Researcher: The target is the polymerase nucleotidyl transferase domain-containing protein from Sulfobacillus: MNSKSVEDRVVERIVTHFPAVERIILFGSHARKDARPDSDWDFLIIMPSEERTIRRGIVIRQVARIPGIPMDFLVRTPSEVQDGFPMMANDIVNEGKILYERPH

The starting antibody Fv, numbered sequentially along each chain, is: VH: EVKLLESGGGLVQPGGSQKLSCAASGFNVRSSWMSWVRQAPGKGLEWIGEIIPDSGKTNYTPSLKDKFIISRDNAKNTLYLQMSKVRSEDTALYYCARETDYGFEYWGQGTTLTVSS VL: DIVMTQAAFSNPVTLGTSASISCRSSKSLLMSDGSILLYWYLQKPGQSPQLLIYQLSNRFSGVPDRFSSSGSGTDFTLRISRVEAEDVGVYYCAQLAEDPVTFGGGTKLEIK

Predicted structure:
């Protein structure tokens, strides 16, 4: 009945509502598999956007968050990732688990 | 290190035109959300407008829409503010600012435009 | 456009006491995910604005814990405990909830 993982549920909701998503990456403690029970799930969403940076996550959270599970969503454009934005972002790309990549 | 340096201010006559520059270093203007904000002498901050990453789409405060043109040169990593038909009310200190997840995190020192009477 | 309203001056304060600076928005800044997109900036004399508070109540890096901010969707207060001489300047609230971005008129903090 509840066979889908947190990862699969999040990916399905985001991809269904945002077909232009290019990549979804799990990072942080859940990606390293050292999470405590109350650790946040941390997702990086790579997609084109013309929305103000601070507002991008709002619509993603509305679509993908799961009640009772603390989650953070970071949204970046492909060019922001390519330009090597802040060191934390580089750690996400190198350390993260790719959950979804748009077919080409 | 992120730095923003405005230039191109100075004295201009009413009805004239001016182009202000904002030289950026430590990040790429192409992929950054950049804004212009001005401050008339003794007055508060007034957001003028912005240029969006990649596409270069611009948005402005509606009352200022026909006075200003924001543009950038990605090769020079520089943001511009073009203004036309300046009036005494346009006398101000002009800042460029970079928006991050925290809001307007980085500001330049500003460049002063003075419209002669 | 969302209008942000501040009084031009706070009551002058004695060093080491508390100050409060109010801000009101003409429309709720509460977003559908529960965040409140209200920001505070300080402009010290002769300086560029600097970020103090983001998203209602979060202190930006390096901001002392004597600064705090709270509020509802339309009424906001910046509190400064143990005011120091370096706190002198003009405090601006800003909203980034809706385009265009708008600032309050600024509130000048003065020391007795």
């Amino acid at each position: 009945m509840n066979s889908k993982s947190v990862e699969d549920r999040v990916v399905e909701r985001i991809v269904t509502h945002f077909p232009a998503v290019e990549r979804i990456i799990l990072f942080g403690s859940h990606a390293r598999k050292d999470a405590r029970p109350d650790s946040d799930w941390d997702f990086l969403i790579i997609m084109p956007s013309e929305e103000r940076t601070i507002r991008r996550g709002i619509v993603i959270r509305q679509v993908a968050r799961i009640p009772g599970i603390p989650m953070d969503f970071l949204v970046r454009t492909p060019s922001e990732v390519q330009d090597g934005f802040p060191m934390m972002a580089n750690d996400i790309v190198n350390e993260g688990k790719i959950l979804y990549e748009r077919p080409h | 290190e992120v730095k923003l340096l405005e230039s191109g201010g100075g004295l201009v006559q009413p009805g004239g035109s001016q182009k202000l520059s904002c030289a950026a270093s430590g990040f790429n203007v192409r992929s950054s959300w950049m804004s212009w904000v001005r401050q008339a002498p003794g007055k508060g901050l007034e957001w003028i407008g912005e240029i969006i990453p990649d596409s270069g789409k611009t948005n402005y405060t509606p009352s200022l829409k026909d006075k200003f043109i924001i543009s950038r040169d990605n090769a020079k990593n520089t943001l511009y503010l073009q203004m036309s038909k300046v009036r005494s009310e346009d006398t101000a200190l002009y800042y460029c600012a970079r928006e991050t997840d925290y809001g307007f995190e980085y500001w330049g020192q500003g460049t002063t435009l003075t419209v002669s009477s | 456009d969302i209008v942000m309203t501040q009084a031009a001056f706070s009551n002058p304060v004695t060093l080491g006491t508390s100050a409060s600076i109010s801000c009101r928005s003409s429309k709720s800044l509460l977003m559908s995910d529960g965040s409140i997109l209200l920001y505070w900036y300080l402009q010290k004399p002769g300086q560029s604005p600097q970020l103090l508070i983001y998203q209602l109540s979060n202190r930006f890096s390096g901001v002392p814990d004597r600064f705090s901010s709270s509020g509802s969707g339309t009424d906001f207060t910046l509190r400064i405990s143990r005011v120091e001489a370096e706190d002198v300047g003009v405090y601006y609230c800003a909203q980034l909830a809706e385009d265009p971005v708008t600032f309050g008129g600024g509130t000048k903090l003065e020391i007795k």

Modeller: Every structure and outcome here is a model's prediction, not a measurement.

Researcher: With H: and L: marking heavy and light chains, and target residues unprefixed, does H:I52→D/L:D99→L sacrifice binding strength?

Modeller: Yes, predicted strength falls, so the start remains the parent, our best design so far. In CDR-L3, leucine cannot keep L:D99's salt bridges to R52 and R55. In CDR-H2, H:I52's packing against the target's E50 disappears, perhaps because the new aspartate repels that acid.

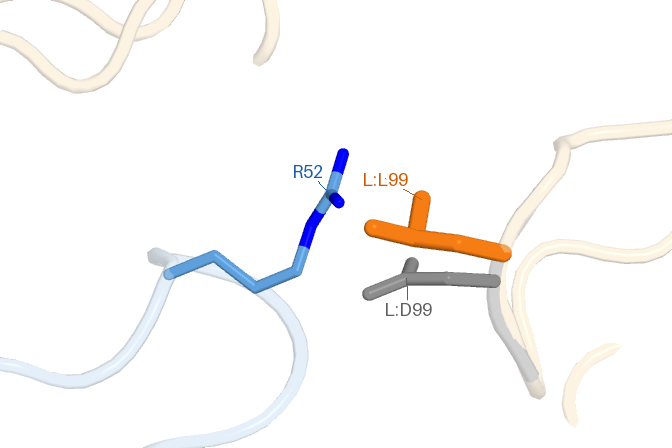
L:D99→L near target R52, with the old binder overlaid on the new pose (old side chain gray, new orange, target blue). Throughout, dashed lines are the polar contacts of just the one model drawn; only those that persist from model to model count as bonds in the text.

Researcher: Would H:D54→E/L:L37→W be preferred over the parent?

Modeller: No, the parent is predicted to bind far better. H:D54 hydrogen-bonds to S79, while L:L37 only grazes I54, R55 and I58. Larger replacements may crowd these sites, but the variant has no reliable pose to show it.

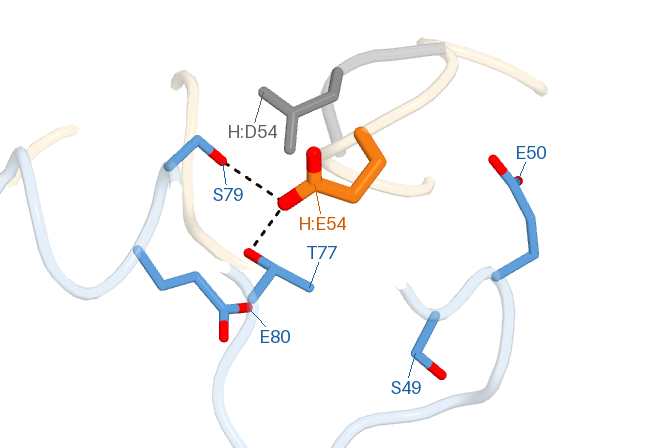
H:D54→E with target T77, S79 and E80.

Researcher: Estimate whether H:S31→L/H:W33→Y/H:E99→Q improves, impairs or maintains binding.

Modeller: It likely impairs it severely, leaving the pose uncertain. Leucine cannot make H:S31's hydrogen bond to D83, tyrosine offers less surface than H:W33 lays against target E50, E51 and R52, and glutamine lacks the charge pairing H:E99 with R52.

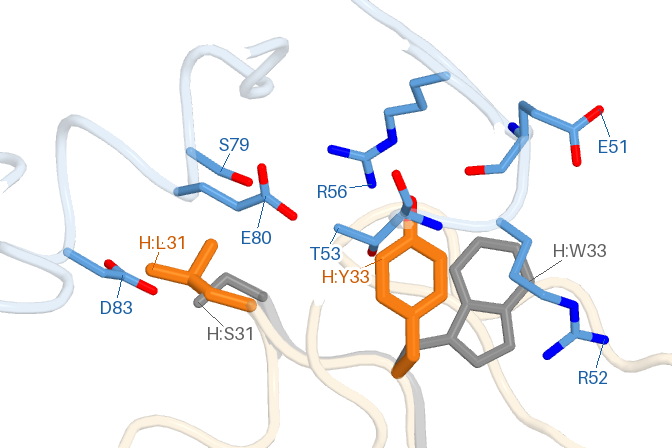
H:W33→Y/H:S31→L overlaid on the parent's pose, with target E51, R52 and D83.

Researcher: Does H:R30→N/H:W33→T cost binding strength?

Modeller: Yes, it is predicted to weaken. CDR-H1 loses both H:R30's salt bridge to D83 and the tryptophan's broad packing, with threonine hardly reaching R52. A new hydrogen bond from H:E99 to T53's backbone apparently cannot compensate.

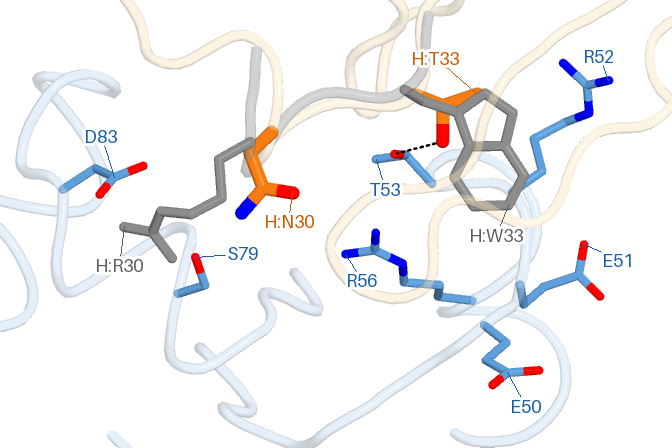
H:W33→T/H:R30→N with target E51, R52 and D83.

Researcher: Would H:R30→P/L:D99→R engage the target better than the parent?

Modeller: No, the prediction is far worse, with no trustworthy pose. Proline cannot form a salt bridge with D83, and arginine replaces the acid serving R52 and R55, plausibly turning attraction into repulsion.

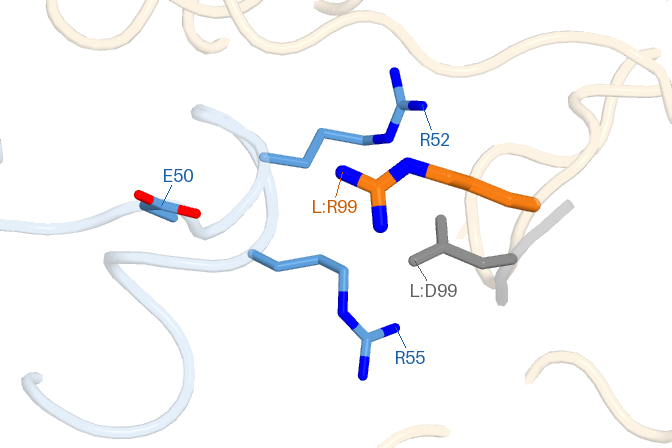
L:D99→R with target R52 and R55.

Researcher: What is your estimate for H:E99→D/L:S32→E/L:A97→P?

Modeller: It likely impairs binding. The shorter H:D99 still pairs with R52, and L:P97 skims R55 as alanine did. L:E32 trades serine's hydrogen bond to Q62 for packing on I58 and Q62. These modest changes don't clearly explain the loss.

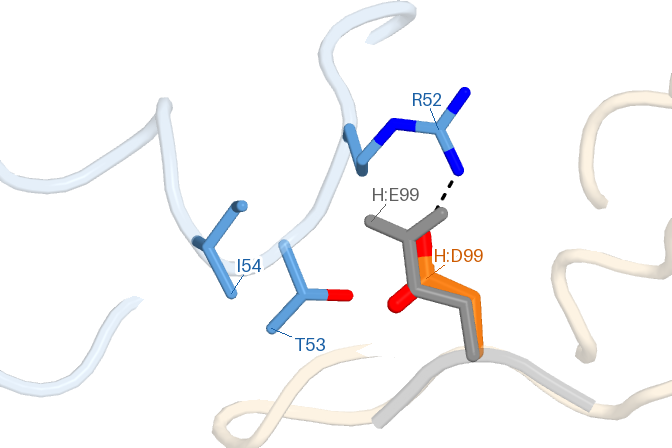
H:E99→D with target R52, T53 and I54.

Researcher: Does H:P53→S/L:L96→F sacrifice strength?

Modeller: No, predicted strength improves, making this the new parent. In CDR-H2, serine's hydroxyl hydrogen-bonds to E80, which proline only brushed. In CDR-L3, phenylalanine keeps leucine's packing on R52 and I54 and its backbone hydrogen bond to R55, perhaps filling the space better. Either substitution could be responsible.

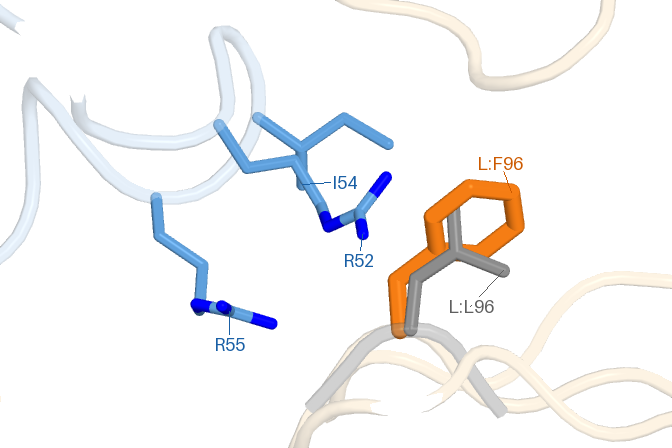
L:L96→F with target R52, I54 and R55.

Researcher: Would H:S31→Y/L:Y39→I be preferred?

Modeller: No, neither is predicted to bind better, so the parent stays. H:Y31 extends serine's packing on E80 and D83 to S79 and F85, but loses the hydrogen bond to D83. L:I39 largely gives up tyrosine's contact with I54. Gains and losses seem to cancel.

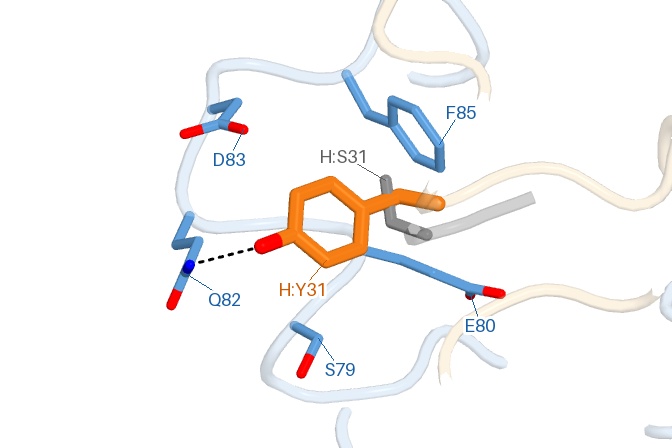
H:S31→Y with target S79, E80, D83 and F85.

Researcher: Does H:S55→G/H:D101→E improve, impair or maintain binding?

Modeller: It likely improves it, and both substitutions carry forward. In CDR-H3, glutamate keeps the salt bridge to R76 and adds packing on T53 and L74, plausibly through its extra methylene. Glycine drops H:S55's hydrogen bond to target E50, and H:S31 lets go of D83. The longer acid is an appealing explanation, though never tested alone.

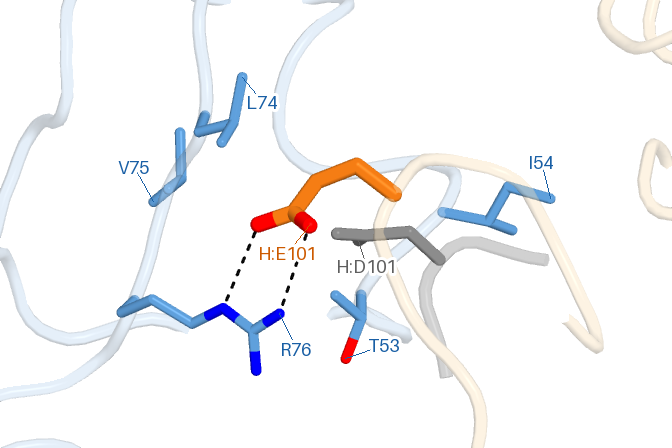
H:D101→E with target T53, L74 and R76.

Researcher: Is strength sacrificed by H:R98→V/L:M31→E/L:Y39→V?

Modeller: No, predicted binding strengthens, and this becomes the parent. H:R98 sat close to the like-charged R76; valine removes that charge and packs on M87. In CDR-L1, L:E31 retains methionine's contact with I58 and adds a salt bridge to R55, which L:D99 relinquishes. L:V39 has little contact with I54, unlike tyrosine. Better charge matching may explain the combined gain.

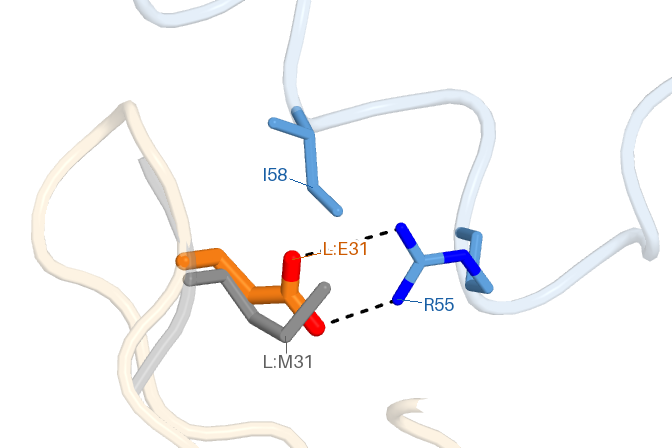
L:M31→E with target R55 and I58.

Researcher: Would H:Y106→M/L:D33→G be the better choice?

Modeller: No, the parent binds better in the prediction. Methionine preserves H:Y106's contact with M87, but glycine loses L:D33's salt bridge to R61, backbone hydrogen bond to R65 and packing along the target helix. H:N28 and H:R30 also release D83.

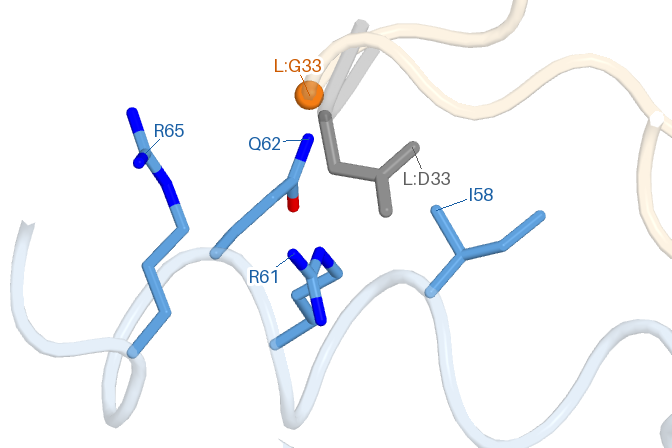
L:D33→G with target I58, R61, Q62 and R65.

Researcher: Estimate the effect of H:S31→Y/H:E99→R.

Modeller: Binding is likely much impaired, and no dependable pose emerges. H:S31 rests against E80, while H:E99 pairs with R52 and hydrogen-bonds to the backbone of T53 and I54. H:Y31 was tolerated in an earlier combination, so I suspect the arginine placed beside R52.

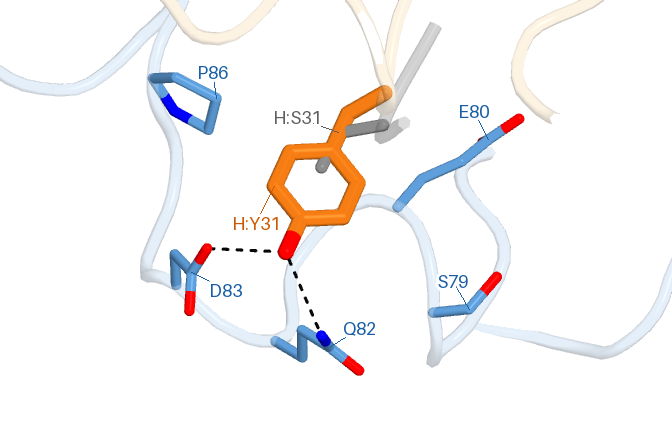
H:S31→Y with target E80, D83 and P86.

Researcher: Does H:S31→E/L:D33→Y give up strength?

Modeller: Yes, it is expected to. H:E31 contacts P86 instead of E80, possibly avoiding a like charge. L:Y33 packs on I58, V59 and Q62 but loses the bonds to R61 and R65. As with glycine here, the missing acid may matter.

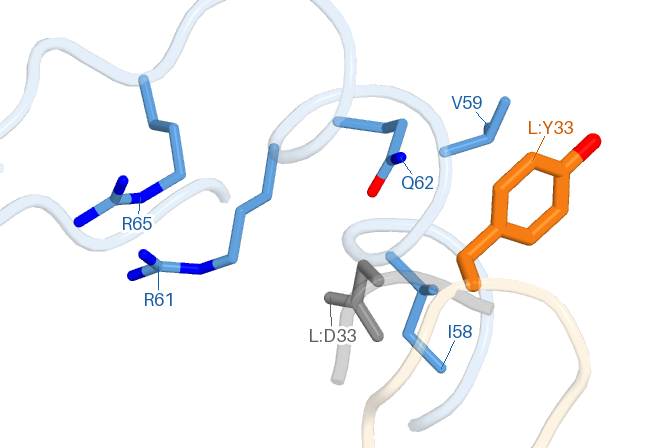
L:D33→Y with target I58, V59, R61 and Q62.

Researcher: Would H:F27→V/H:E99→Q/H:T100→W be preferred over the parent?

Modeller: No, predicted binding is far weaker. H:Q99 keeps only a hydrogen bond to R52, losing the salt bridge and both backbone bonds. H:V27 touches P86 instead of M87. H:W100 packs on R76, P86 and M87, which threonine only skirted, but H:D54 loses T77 and S79. Extra bulk seems a poor substitute for those polar contacts.

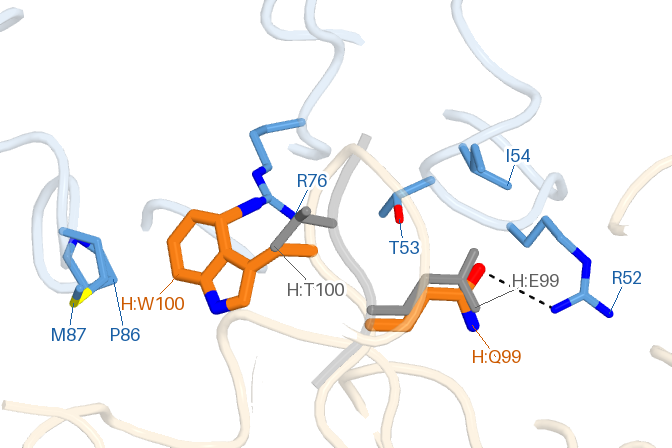
H:T100→W/H:E99→Q with target R52, R76, P86 and M87.

Researcher: How do you expect H:T100→D/H:E101→G/L:E31→D to affect binding?

Modeller: It likely impairs it. H:D100 takes over the salt bridge to R76, but glycine forfeits H:E101's packing on T53 and L74 and its hydrogen bond to V75's backbone. L:D31 keeps I58 yet appears too short to pair with R55.

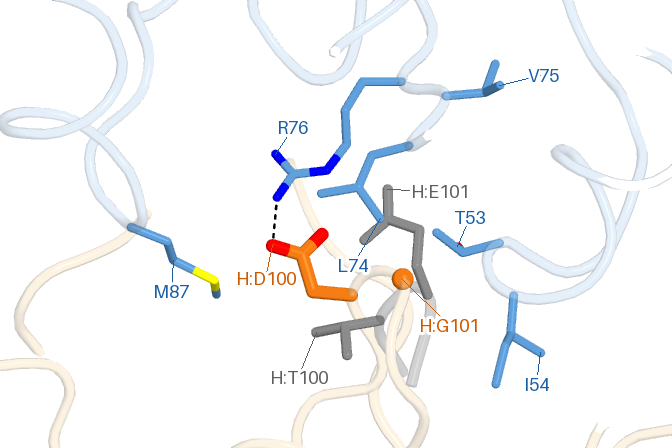
H:E101→G/H:T100→D with target T53, L74, V75 and R76.

Researcher: Does H:T100→D/H:E101→V sacrifice strength?

Modeller: Yes, modelled strength drops. Valine packs on T53, L74 and R76, but neither it nor H:D100 forms a salt bridge to R76, and H:E99 loses its bonds to the target backbone. This round and the previous one both add H:D100 and remove H:E101, so those effects cannot be separated.

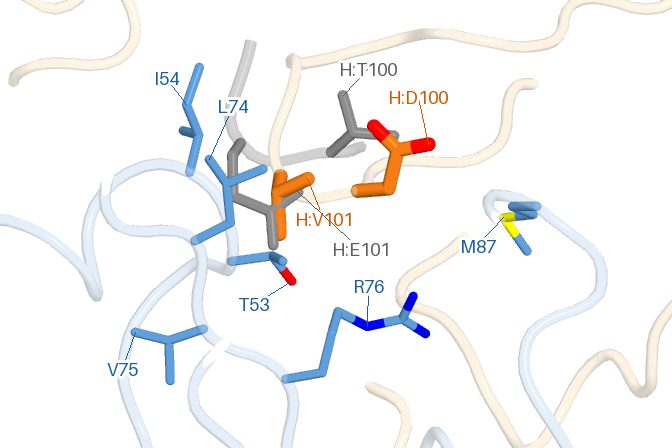
H:E101→V/H:T100→D with target T53, L74, V75 and R76.

Researcher: Which design is best overall?

Modeller: The one carrying H:P53→S/H:S55→G/H:R98→V/H:D101→E/L:M31→E/L:Y39→V/L:L96→F, with a confident pose and far better predicted binding than the start: VH: EVKLLESGGGLVQPGGSQKLSCAASGFNVRSSWMSWVRQAPGKGLEWIGEIISDGGKTNYTPSLKDKFIISRDNAKNTLYLQMSKVRSEDTALYYCAVETEYGFEYWGQGTTLTVSS VL: DIVMTQAAFSNPVTLGTSASISCRSSKSLLESDGSILLVWYLQKPGQSPQLLIYQLSNRFSGVPDRFSSSGSGTDFTLRISRVEAEDVGVYYCAQFAEDPVTFGGGTKLEIK

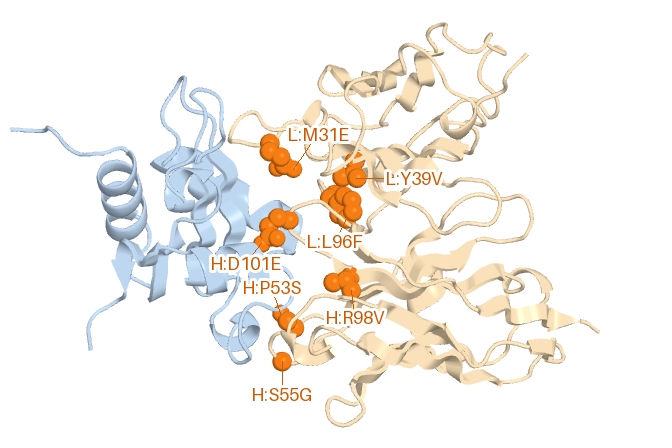
The final complex, target pale blue and binder pale orange, with side chains changed from the start as orange spheres.

Researcher: What does this target want from a binder?

Modeller: Chiefly, the predictions favor acids facing its arginines: H:E50, H:E99 and L:D99 at R52, H:E101 at R76, L:E31 at R55, and L:D33 at R61. Reach seems to matter, with glutamate preferred at H:99, H:101 and L:31.

The target's acidic, polar patch suits H:N28 and H:R30 at D83, and short hydrogen-bonding side chains: H:S53 at E80, and H:D54 at T77 and S79. Aromatic H:W33 and L:F96 pack against R52, while H:F27, H:V98 and H:Y106 give M87 hydrophobic partners.

Since substitutions always came in groups, individual credit is inferred. Still, the predictions argue against positive charges near R52, R55 or R76, shrinking H:W33, and trading the acids at H:99, H:101, L:33 or L:99 for neutral side chains, even ones that pack well.